The target is a cyclophilin-like domain-containing protein from Bacillota.

Target sequence, possibly one domain of the protein: MPQINIQIHDHDLLVEMIDNSSSKALIKRLKQSDIVLEMKEFANMEKFGVLDKKYPQNDEWVTTLCRDVILSEGYLLVIYYAPNTWNFTKIGKVINVSDGEFKRILGKGNVHARIHLVKE

Starting minibinder sequence: MDEEVKELGEELVEVLKEMQKVEVGSEEYKELVQEVDEIYKRLDAIDSDDPLLELLMDIAESAYNVPEDVKPDETLDAIYTVKMAIQVINNKLN

Predicted starting complex, target first:
């Protein structure tokens, strides 16, 4: 599976993708162009952005961990930094930073994110 | 679980459910946003060690910071914020 990059400010968050139809659809979409999101802060546990369309869902009952990348209800790209339990589609994990670094990069409040495929 | 905090959590869920029934940015919606803000203030006045208190305050703050002006992309942000708020609170109250 190709990796994706979520760029927030001047930081790159590399995502190791889970092999499922949801991740494949997102990668296919990213082959066309980058995705730019205004990601909204929610309850000191996650930031979410509304995607351009509904993507395939592979929902499982999961408790999120820090650095989890989630597709929620097919429409939301969500990056978690606290536990939450719900029917979510796991699409990947940020692998290139520690939990502490991840939280510092995200900071408080809303963030602007650019999402693109990682090329060789 | 602190009973006063629990009761405010239940009250917050009811206001959030009413927000789902009205148009984002309508006068009715704005009145409900004010009810969320009032619940936040009541939570803030409670002296409790219950971790639910801080969680409810964080959720209420996220819900009343929903944009007042209705743009198409901001309407979806508001809808999903309210939906997530209800989901998280119900998980804690069960």
């Amino acid at each position: 599976m190709p990796q994706i990059n979520i760029q927030i400010h001047d930081h790159d968050l590399l995502v190791e993708m889970i092999d499922n139809s949801s991740s494949k659809a997102l990668i296919k979409r990213l082959k066309q162009s980058d995705i730019v999101l205004e990601m909204k802060e929610f309850a000191n546990m996650e930031k979410f952005g509304v995607l351009d369309k509904k993507y395939p869902q592979n929902d499982e009952w999961v408790t999120t961990l820090c650095r989890d990348v989630i597709l929620s209800e097919g429409y939301l790209l969500v990056i978690y930094y606290a536990p939450n339990t719900w029917n979510f589609t796991k699409i990947g994990k940020v692998i290139n930073v520690s939990d502490g670094e991840f939280k510092r990069i995200l900071g408080k409040g809303n963030v602007h994110a650019r999402i693109h495929l990682v090329k060789e | 679980m602190d009973e006063e905090v629990k009761e405010l959590g239940e009250e917050l869920v009811e206001v959030l459910k009413e927000m789902q029934k009205v148009e984002v940015g309508s006068e009715e919606y704005k009145e409900l946003v004010q009810e969320v803000d009032e619940i936040y203030k009541r939570l803030d006045a409670i002296d409790s060690d219950d971790p639910l208190l801080e969680l409810l305050m964080d959720i209420a703050e996220s819900a009343y910071n929903v944009p007042e002006d209705v743009k198409p992309d901001e309407t979806l942000d508001a809808i999903y914020t309210v939906k997530m708020a209800i989901q998280v609170i119900n998980n804690k109250l069960n």

Every structure and outcome here is a computed prediction, with no experimental measurement behind it.

Trial 1 is Met84Ala. The binder's Met84, on helix 4, rests against target Phe42 and Phe48. With this swap, would the binder be predicted to hold on more firmly?

Result: No, far less firmly. No reliable bound arrangement emerges, probably because alanine is too short to cover those aromatic rings.

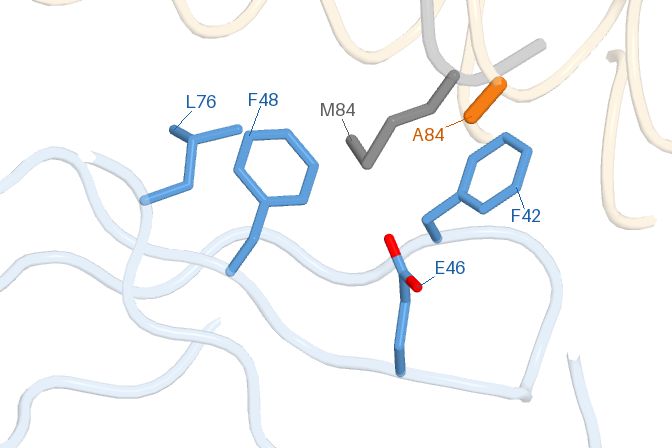
Met84Ala near target Phe42, Glu46, Phe48 and Leu76, with the old side chain gray, the new one orange and target residues blue. Only one of the repeated predictions is pictured each time, with dashes for its possible hydrogen bonds; the description keeps to bonds found in a majority of the models.

Trial 2 is Ser62Met + Tyr80Phe. Binder Ser62, on helix 3, touches target Phe42 and hydrogen-bonds to the Ala43 backbone. Binder Tyr80, on helix 4, meets target Tyr75 and Leu76. Is predicted binding better, worse or the same?

Result: Much worse. The binder cannot be placed with confidence. Both swaps remove a hydroxyl, and losing the serine's hydrogen bond may matter, but their effects cannot be separated.

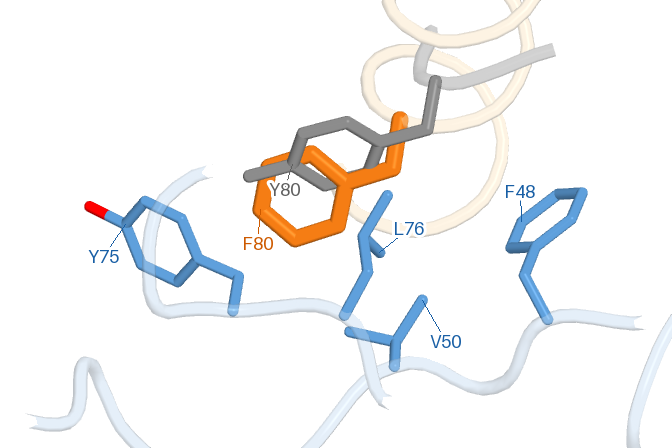
Tyr80Phe beside target Phe48, Val50, Tyr75 and Leu76.

Trial 3 is Tyr80Phe + Gln87Tyr. Binder Tyr80 lies against target Tyr75 and Leu76, while Gln87, further along helix 4, touches and hydrogen-bonds to target Trp86. Would you predict a gain, a loss or no change in binding?

Result: A large loss, with no dependable model of the complex. Tyr80Phe is shared with the previous trial, but neither trial isolates it.

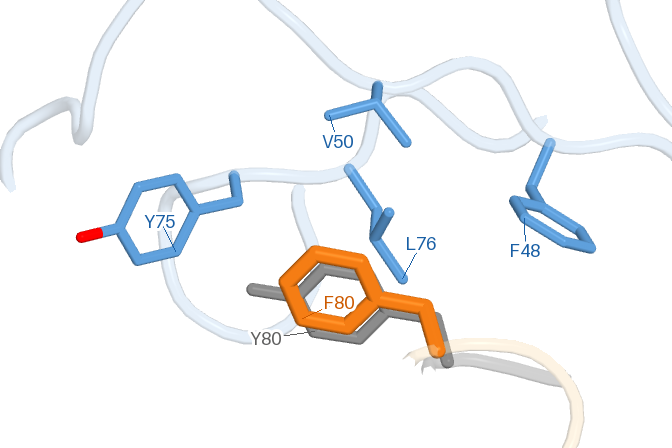
Tyr80Phe with target Phe48, Val50, Tyr75 and Leu76.

Trial 4 is Ala85Trp. The binder's Ala85, on helix 4, sits against target Phe42. What happens to predicted recognition of the target?

Result: Recognition suffers badly, and the binder's placement becomes uncertain. A space that suits a methyl group probably cannot hold an indole.

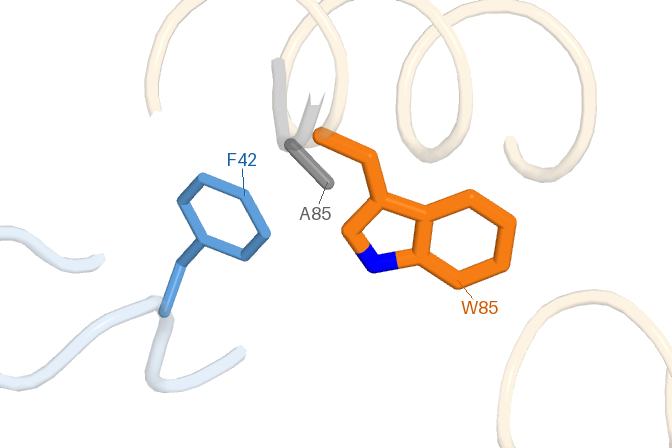
Ala85Trp next to target Phe42.

Trial 5 is Gln87Met, replacing the binder glutamine that touches and hydrogen-bonds to target Trp86. If you introduce it, does predicted binding go down?

Result: Yes, it drops. Met87 contacts target Trp86 and Phe88, and binder Met84 now reaches target Glu46. The extra packing apparently does not repay the lost hydrogen bond.

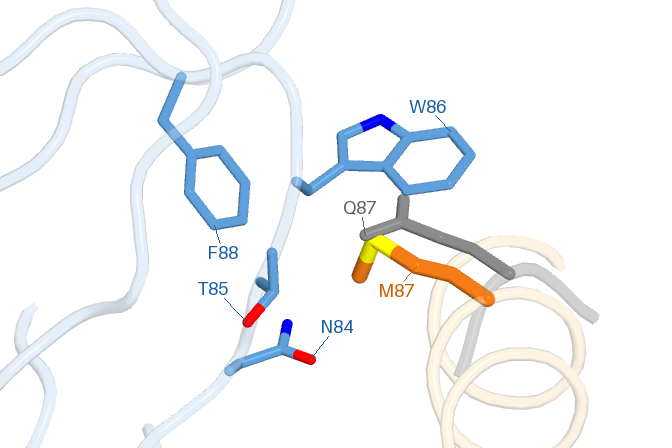
Gln87Met among target Asn84, Thr85, Trp86 and Phe88.

Trial 6 is Asp58Asn + Tyr80His. Binder Asp58, on helix 3, touches Ala43 and hydrogen-bonds to Asn44 in a target loop. Binder Tyr80 contacts target Tyr75 and Leu76. Would the modelled grip tighten?

Result: Yes, it tightens, and both swaps are carried forward. Asn58 stays against target Ala43 but loses the hydrogen bond. His80 keeps target Leu76 and trades Tyr75 for Phe48. The smaller ring may fit better, or shedding a negative charge may suit this glutamate-rich surface; either swap could be responsible.

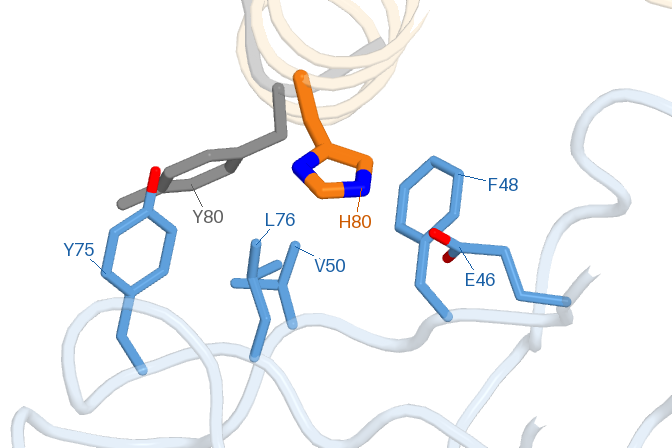
Tyr80His amid target Glu46, Phe48, Val50, Tyr75 and Leu76.

Trial 7 is Val88His + Asn91His, toward the end of helix 4. Binder Val88 leans on target Met45, and binder Asn91 hydrogen-bonds to the backbone of target Thr85. Is this predicted to bind better than the best design so far, worse or the same?

Result: Far worse, with no convincing docked position. Histidine may be too bulky or polar for the valine's place, though the other swap could also contribute.

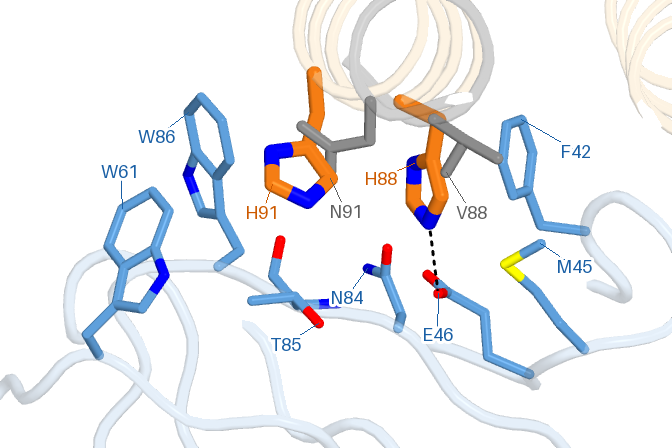
Val88His + Asn91His near target Phe42, Met45, Thr85 and Trp86.

Trial 8 is Asn58Ile + Met84Arg. Binder Asn58 touches target Ala43, and binder Met84 now lies against target Phe42 and Phe88. For predicted binding, is this a gain, a loss or neutral?

Result: A large loss. Ile58 adds contact with target Asn44. Arg84 keeps the phenylalanine contacts, forms a salt bridge with target Glu46 and hydrogen-bonds to the target's Ser72 and Tyr80. Binder Ser62, however, loses its bond to target Ala43. That loss, or the cost of burying a charge, may outweigh the new interactions.

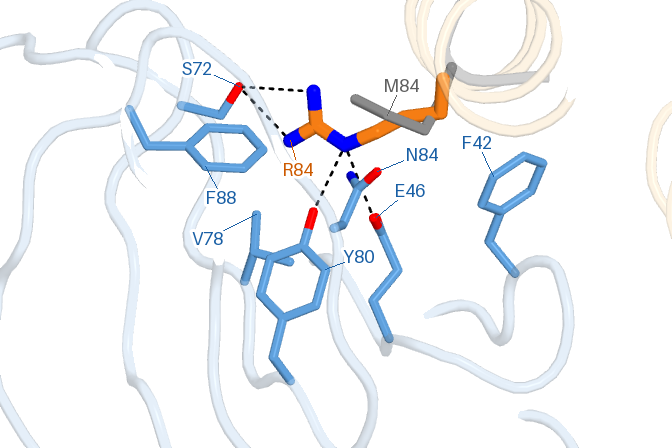
Met84Arg among target Phe42, Glu46, Ser72, Tyr80 and Phe88.

Trial 9 is Thr81Phe + Asn91Ser. On the binder's helix 4, Thr81 contacts target Phe42 and Asn91 bonds to the backbone of target Thr85. How does modelled recognition respond?

Result: It suffers severely, leaving no trustworthy bound structure. The new ring may crowd target Phe42, and serine may fall short of the backbone, but neither effect is isolated.

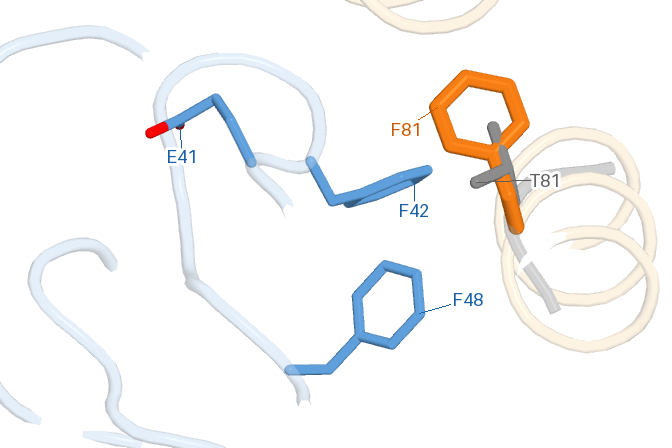
Thr81Phe beside target Glu41, Phe42 and Phe48.

Trial 10 is Ala85Lys + Gln87Met. Binder Ala85 meets target Phe42, while binder Gln87 touches target Trp86 and now hydrogen-bonds to the Thr85 backbone. Does predicted binding fall?

Result: Yes, it falls. The binder docks differently, and neither new residue keeps a consistent contact with the target. A long, charged side chain beside Phe42 and a missing hydrogen bond could both unsettle the original arrangement.

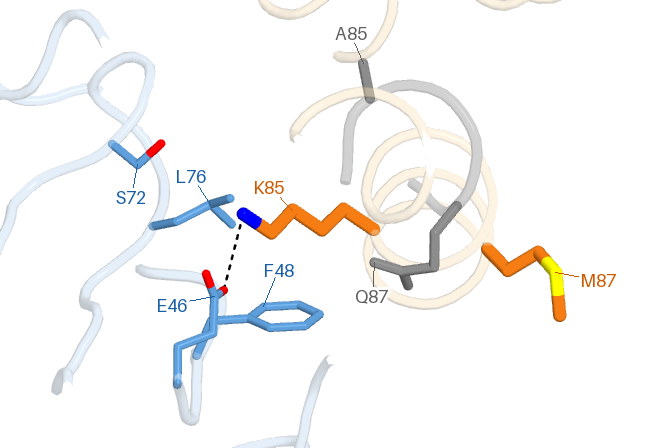
Ala85Lys + Gln87Met with target Glu46, Phe48, Ser72 and Leu76, the earlier binder overlaid on the variant's pose.

Trial 11 is Ser62Ala. The binder's serine touches target Phe42 and hydrogen-bonds to the Ala43 backbone. Would alanine be expected to give a firmer hold?

Result: No, a much weaker one, and where the binder sits is unclear. Only a hydroxyl has gone, which suggests that its hydrogen bond helps anchor helix 3.

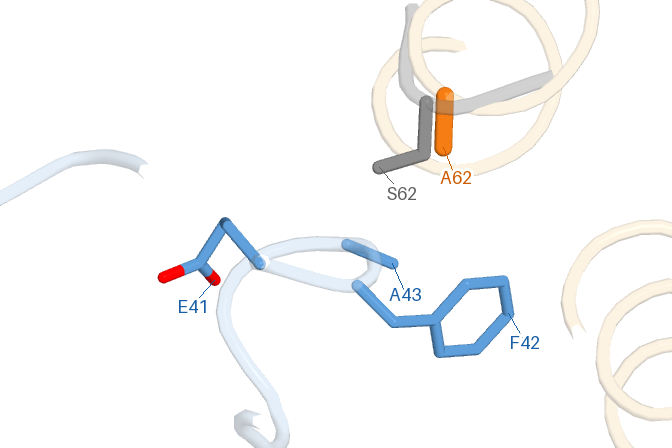
Ser62Ala alongside target Glu41, Phe42 and Ala43.

Trial 12 is Met84Ile, at the binder position that rests on target Phe42 and Phe88. Is computed binding better, worse or unchanged?

Result: Worse. Ile84 keeps target Phe42 but loses Phe88, although binder Ile59 picks up contact with Phe42. Being hydrophobic seems insufficient here; methionine's reach and flexibility probably matter too.

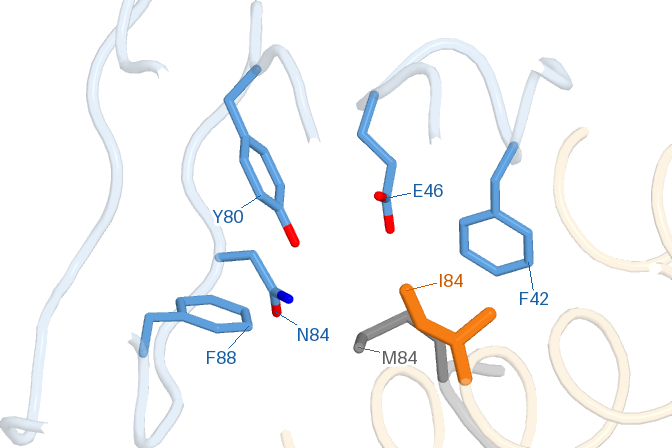
Met84Ile near target Phe42, Glu46, Tyr80, Asn84 and Phe88.

Trial 13 is Gln87Asn. Binder Gln87 lies against target Trp86 and bonds to the Thr85 backbone. Would you label the predicted effect on binding gain, loss or neutral?

Result: Gain, and the swap joins the best design so far. Asn87 preserves those contacts and adds a hydrogen bond to target Asn84. Binder His80 and Lys83 gain contact with target Glu46 and Trp86, respectively, while binder Asn91 loses its backbone bond. The shorter amide may let the helix settle closer while retaining polar bonding.

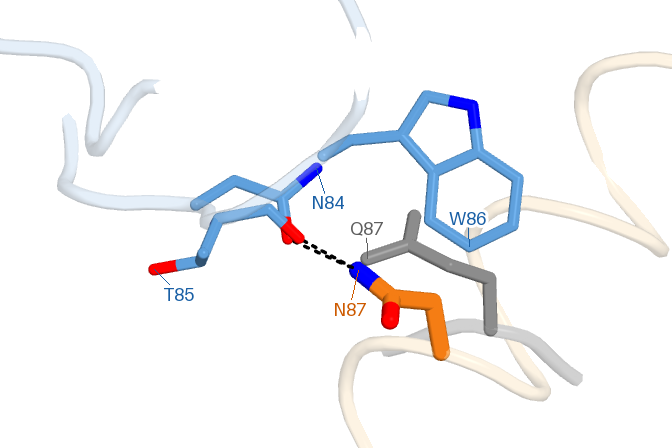
Gln87Asn beside target Asn84, Thr85 and Trp86.

Trial 14 is Val66Glu + Ala85Trp. Val66, in a binder loop, has no lasting contact with the target, whereas binder Ala85 touches target Phe42. What is the predicted effect on recognition?

Result: Recognition suffers greatly, and no credible complex emerges. Ala85Trp was already very damaging alone, so crowding at Phe42 is the likelier cause.

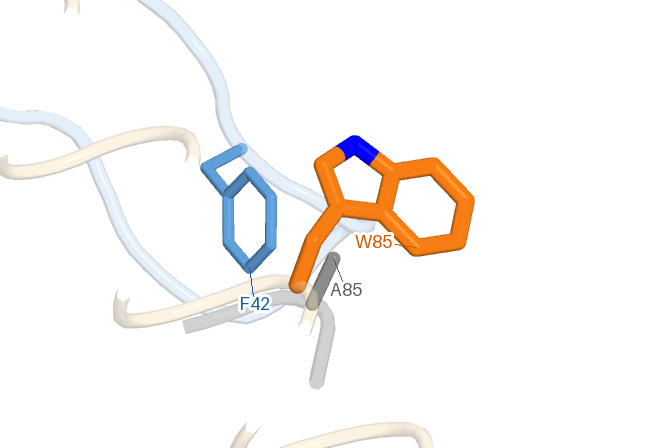
Ala85Trp and target Phe42.

Trial 15 is Asn58Trp, replacing the binder residue that rests on target Ala43. If you make this swap, does modelled binding decline?

Result: Yes, it declines. Trp58 touches both Ala43 and Asn44 on the target, so the contacts alone do not explain the drop.

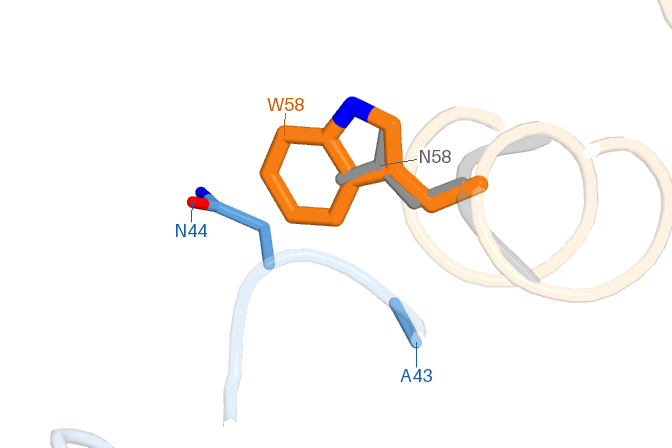
Asn58Trp next to target Ala43 and Asn44.

Trial 16 is Asp77Gln + Ile79Gln, both on the binder's helix 4. Asp77 currently touches target Phe48, while Ile79 makes no regular contact with the target. Would this binder be predicted to hold on more tightly?

Result: Yes, more tightly, and both swaps are kept. Gln77 spans target Lys40, Phe48 and Val50. Binder Ile59 gains contact with target Phe42, and binder Asp73 with target Val50. A longer, neutral side chain at 77 may cover these strands better, though Gln79 could help indirectly.

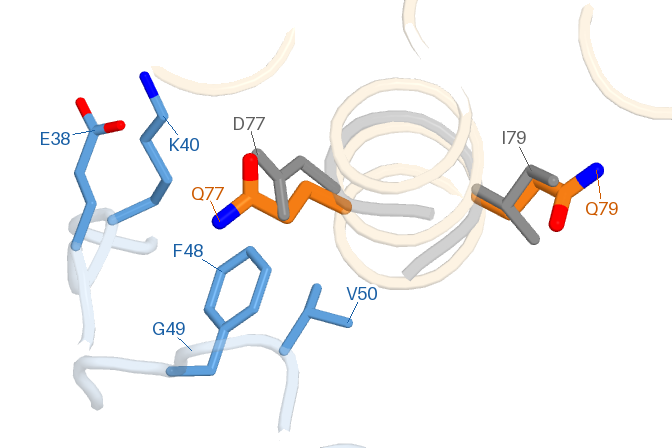
Asp77Gln + Ile79Gln with target Glu38, Lys40, Phe48, Gly49 and Val50.

Trial 17 is Asn65Asp + Thr81Ser. Asn65, in a binder loop, has no persistent partner on the target, and binder Thr81 meets target Phe42. Against the best design so far, is predicted binding better, worse or the same?

Result: About the same, and the swaps are not kept. Ser81 only grazes target Phe42 and Phe48, and binder Ile59 and Ser62 lose contact with Phe42. A new hydrogen bond from binder Gln77 to the target's Phe48 backbone may compensate.

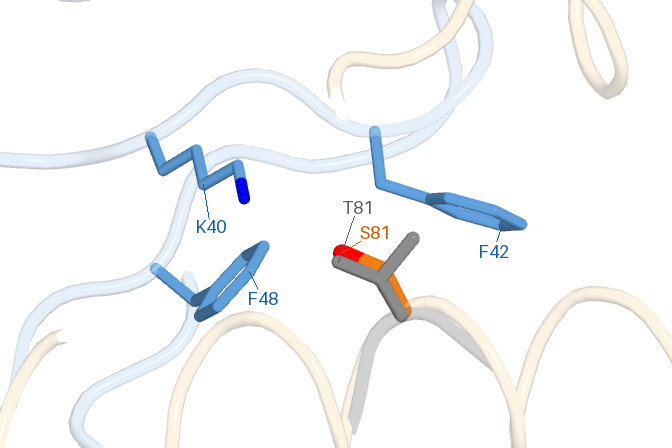
Thr81Ser near target Lys40, Phe42 and Phe48.

Trial 18 is Met84Arg + Ala85Leu. Both original binder residues touch target Phe42, and Met84 now also meets target Trp86. Is the expected change in binding a gain, a loss or neutral?

Result: A large loss, with the binder in a different position. Arg84 contacts target Phe42 and Phe48, forms a salt bridge with Glu46 and hydrogen-bonds to the target's Ser72 and Tyr80. Leu85 merely brushes target Tyr75. Added charge and bulk probably disrupt the close fit around Phe42.

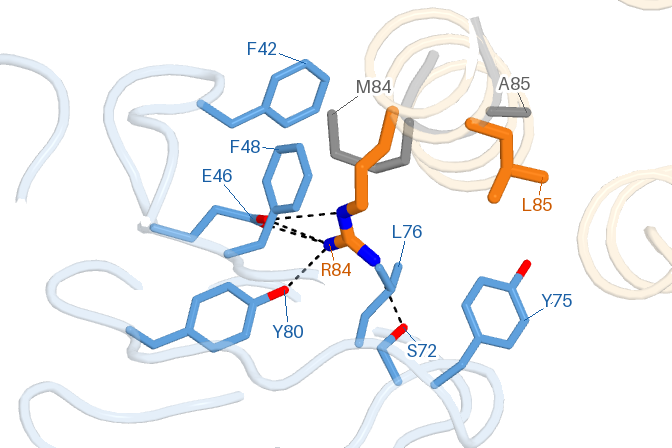
Met84Arg + Ala85Leu with target Phe42, Glu46, Phe48, Ser72, Tyr75 and Tyr80, the earlier binder overlaid on the variant's pose.

The best design overall comes from trial 16 and carries Asp58Asn + Asp77Gln + Ile79Gln + Tyr80His + Gln87Asn. It is predicted to bind far better than the starting design, and its interface is modelled with confidence.

Final sequence: MDEEVKELGEELVEVLKEMQKVEVGSEEYKELVQEVDEIYKRLDAIDSDDPLLELLMNIAESAYNVPEDVKPDETLQAQHTVKMAINVINNKLN

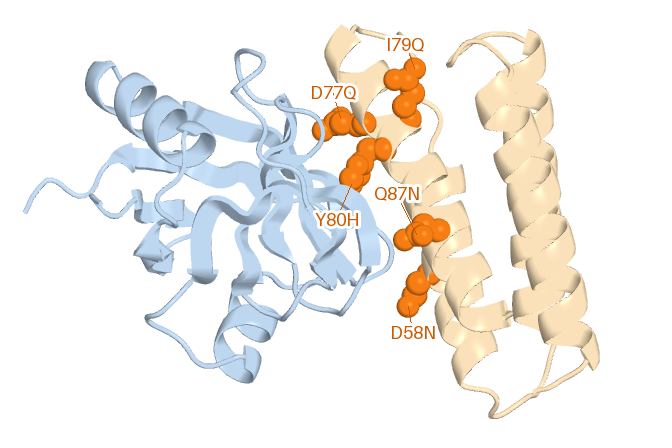
The whole final complex, with the target pale blue, the binder pale orange and side chains that differ from the start as orange spheres.

The predictions favor a binder that fits closely around target Phe42, using Ile59 and Ser62 from helix 3 and Thr81, Met84, Ala85 and Val88 from helix 4. Single swaps support a small hydrogen-bonding serine at 62, a long, flexible methionine at 84 and a tiny alanine at 85. Paired swaps suggest, less firmly, keeping 81 small and 88 compact and hydrophobic.

Around that core, the predictions favor neutral polar side chains on the binder. The clearest case is Asn87, which hydrogen-bonds to target Asn84 and the Thr85 backbone while resting on Trp86. His80 bonds to target Glu46 and lies against Phe48 and Leu76, Gln77 covers target Lys40, Phe48 and Val50, and Asn58 meets target Ala43. Each of these last three arrives with another swap, so its own contribution is uncertain.

The predictions argue against bulk at binder positions 58 and 85, against giving up the hydrogen bonds at 62 or 87, and against a shorter or charged residue at 84. Extra contacts, even a salt bridge, do not by themselves mean stronger predicted binding.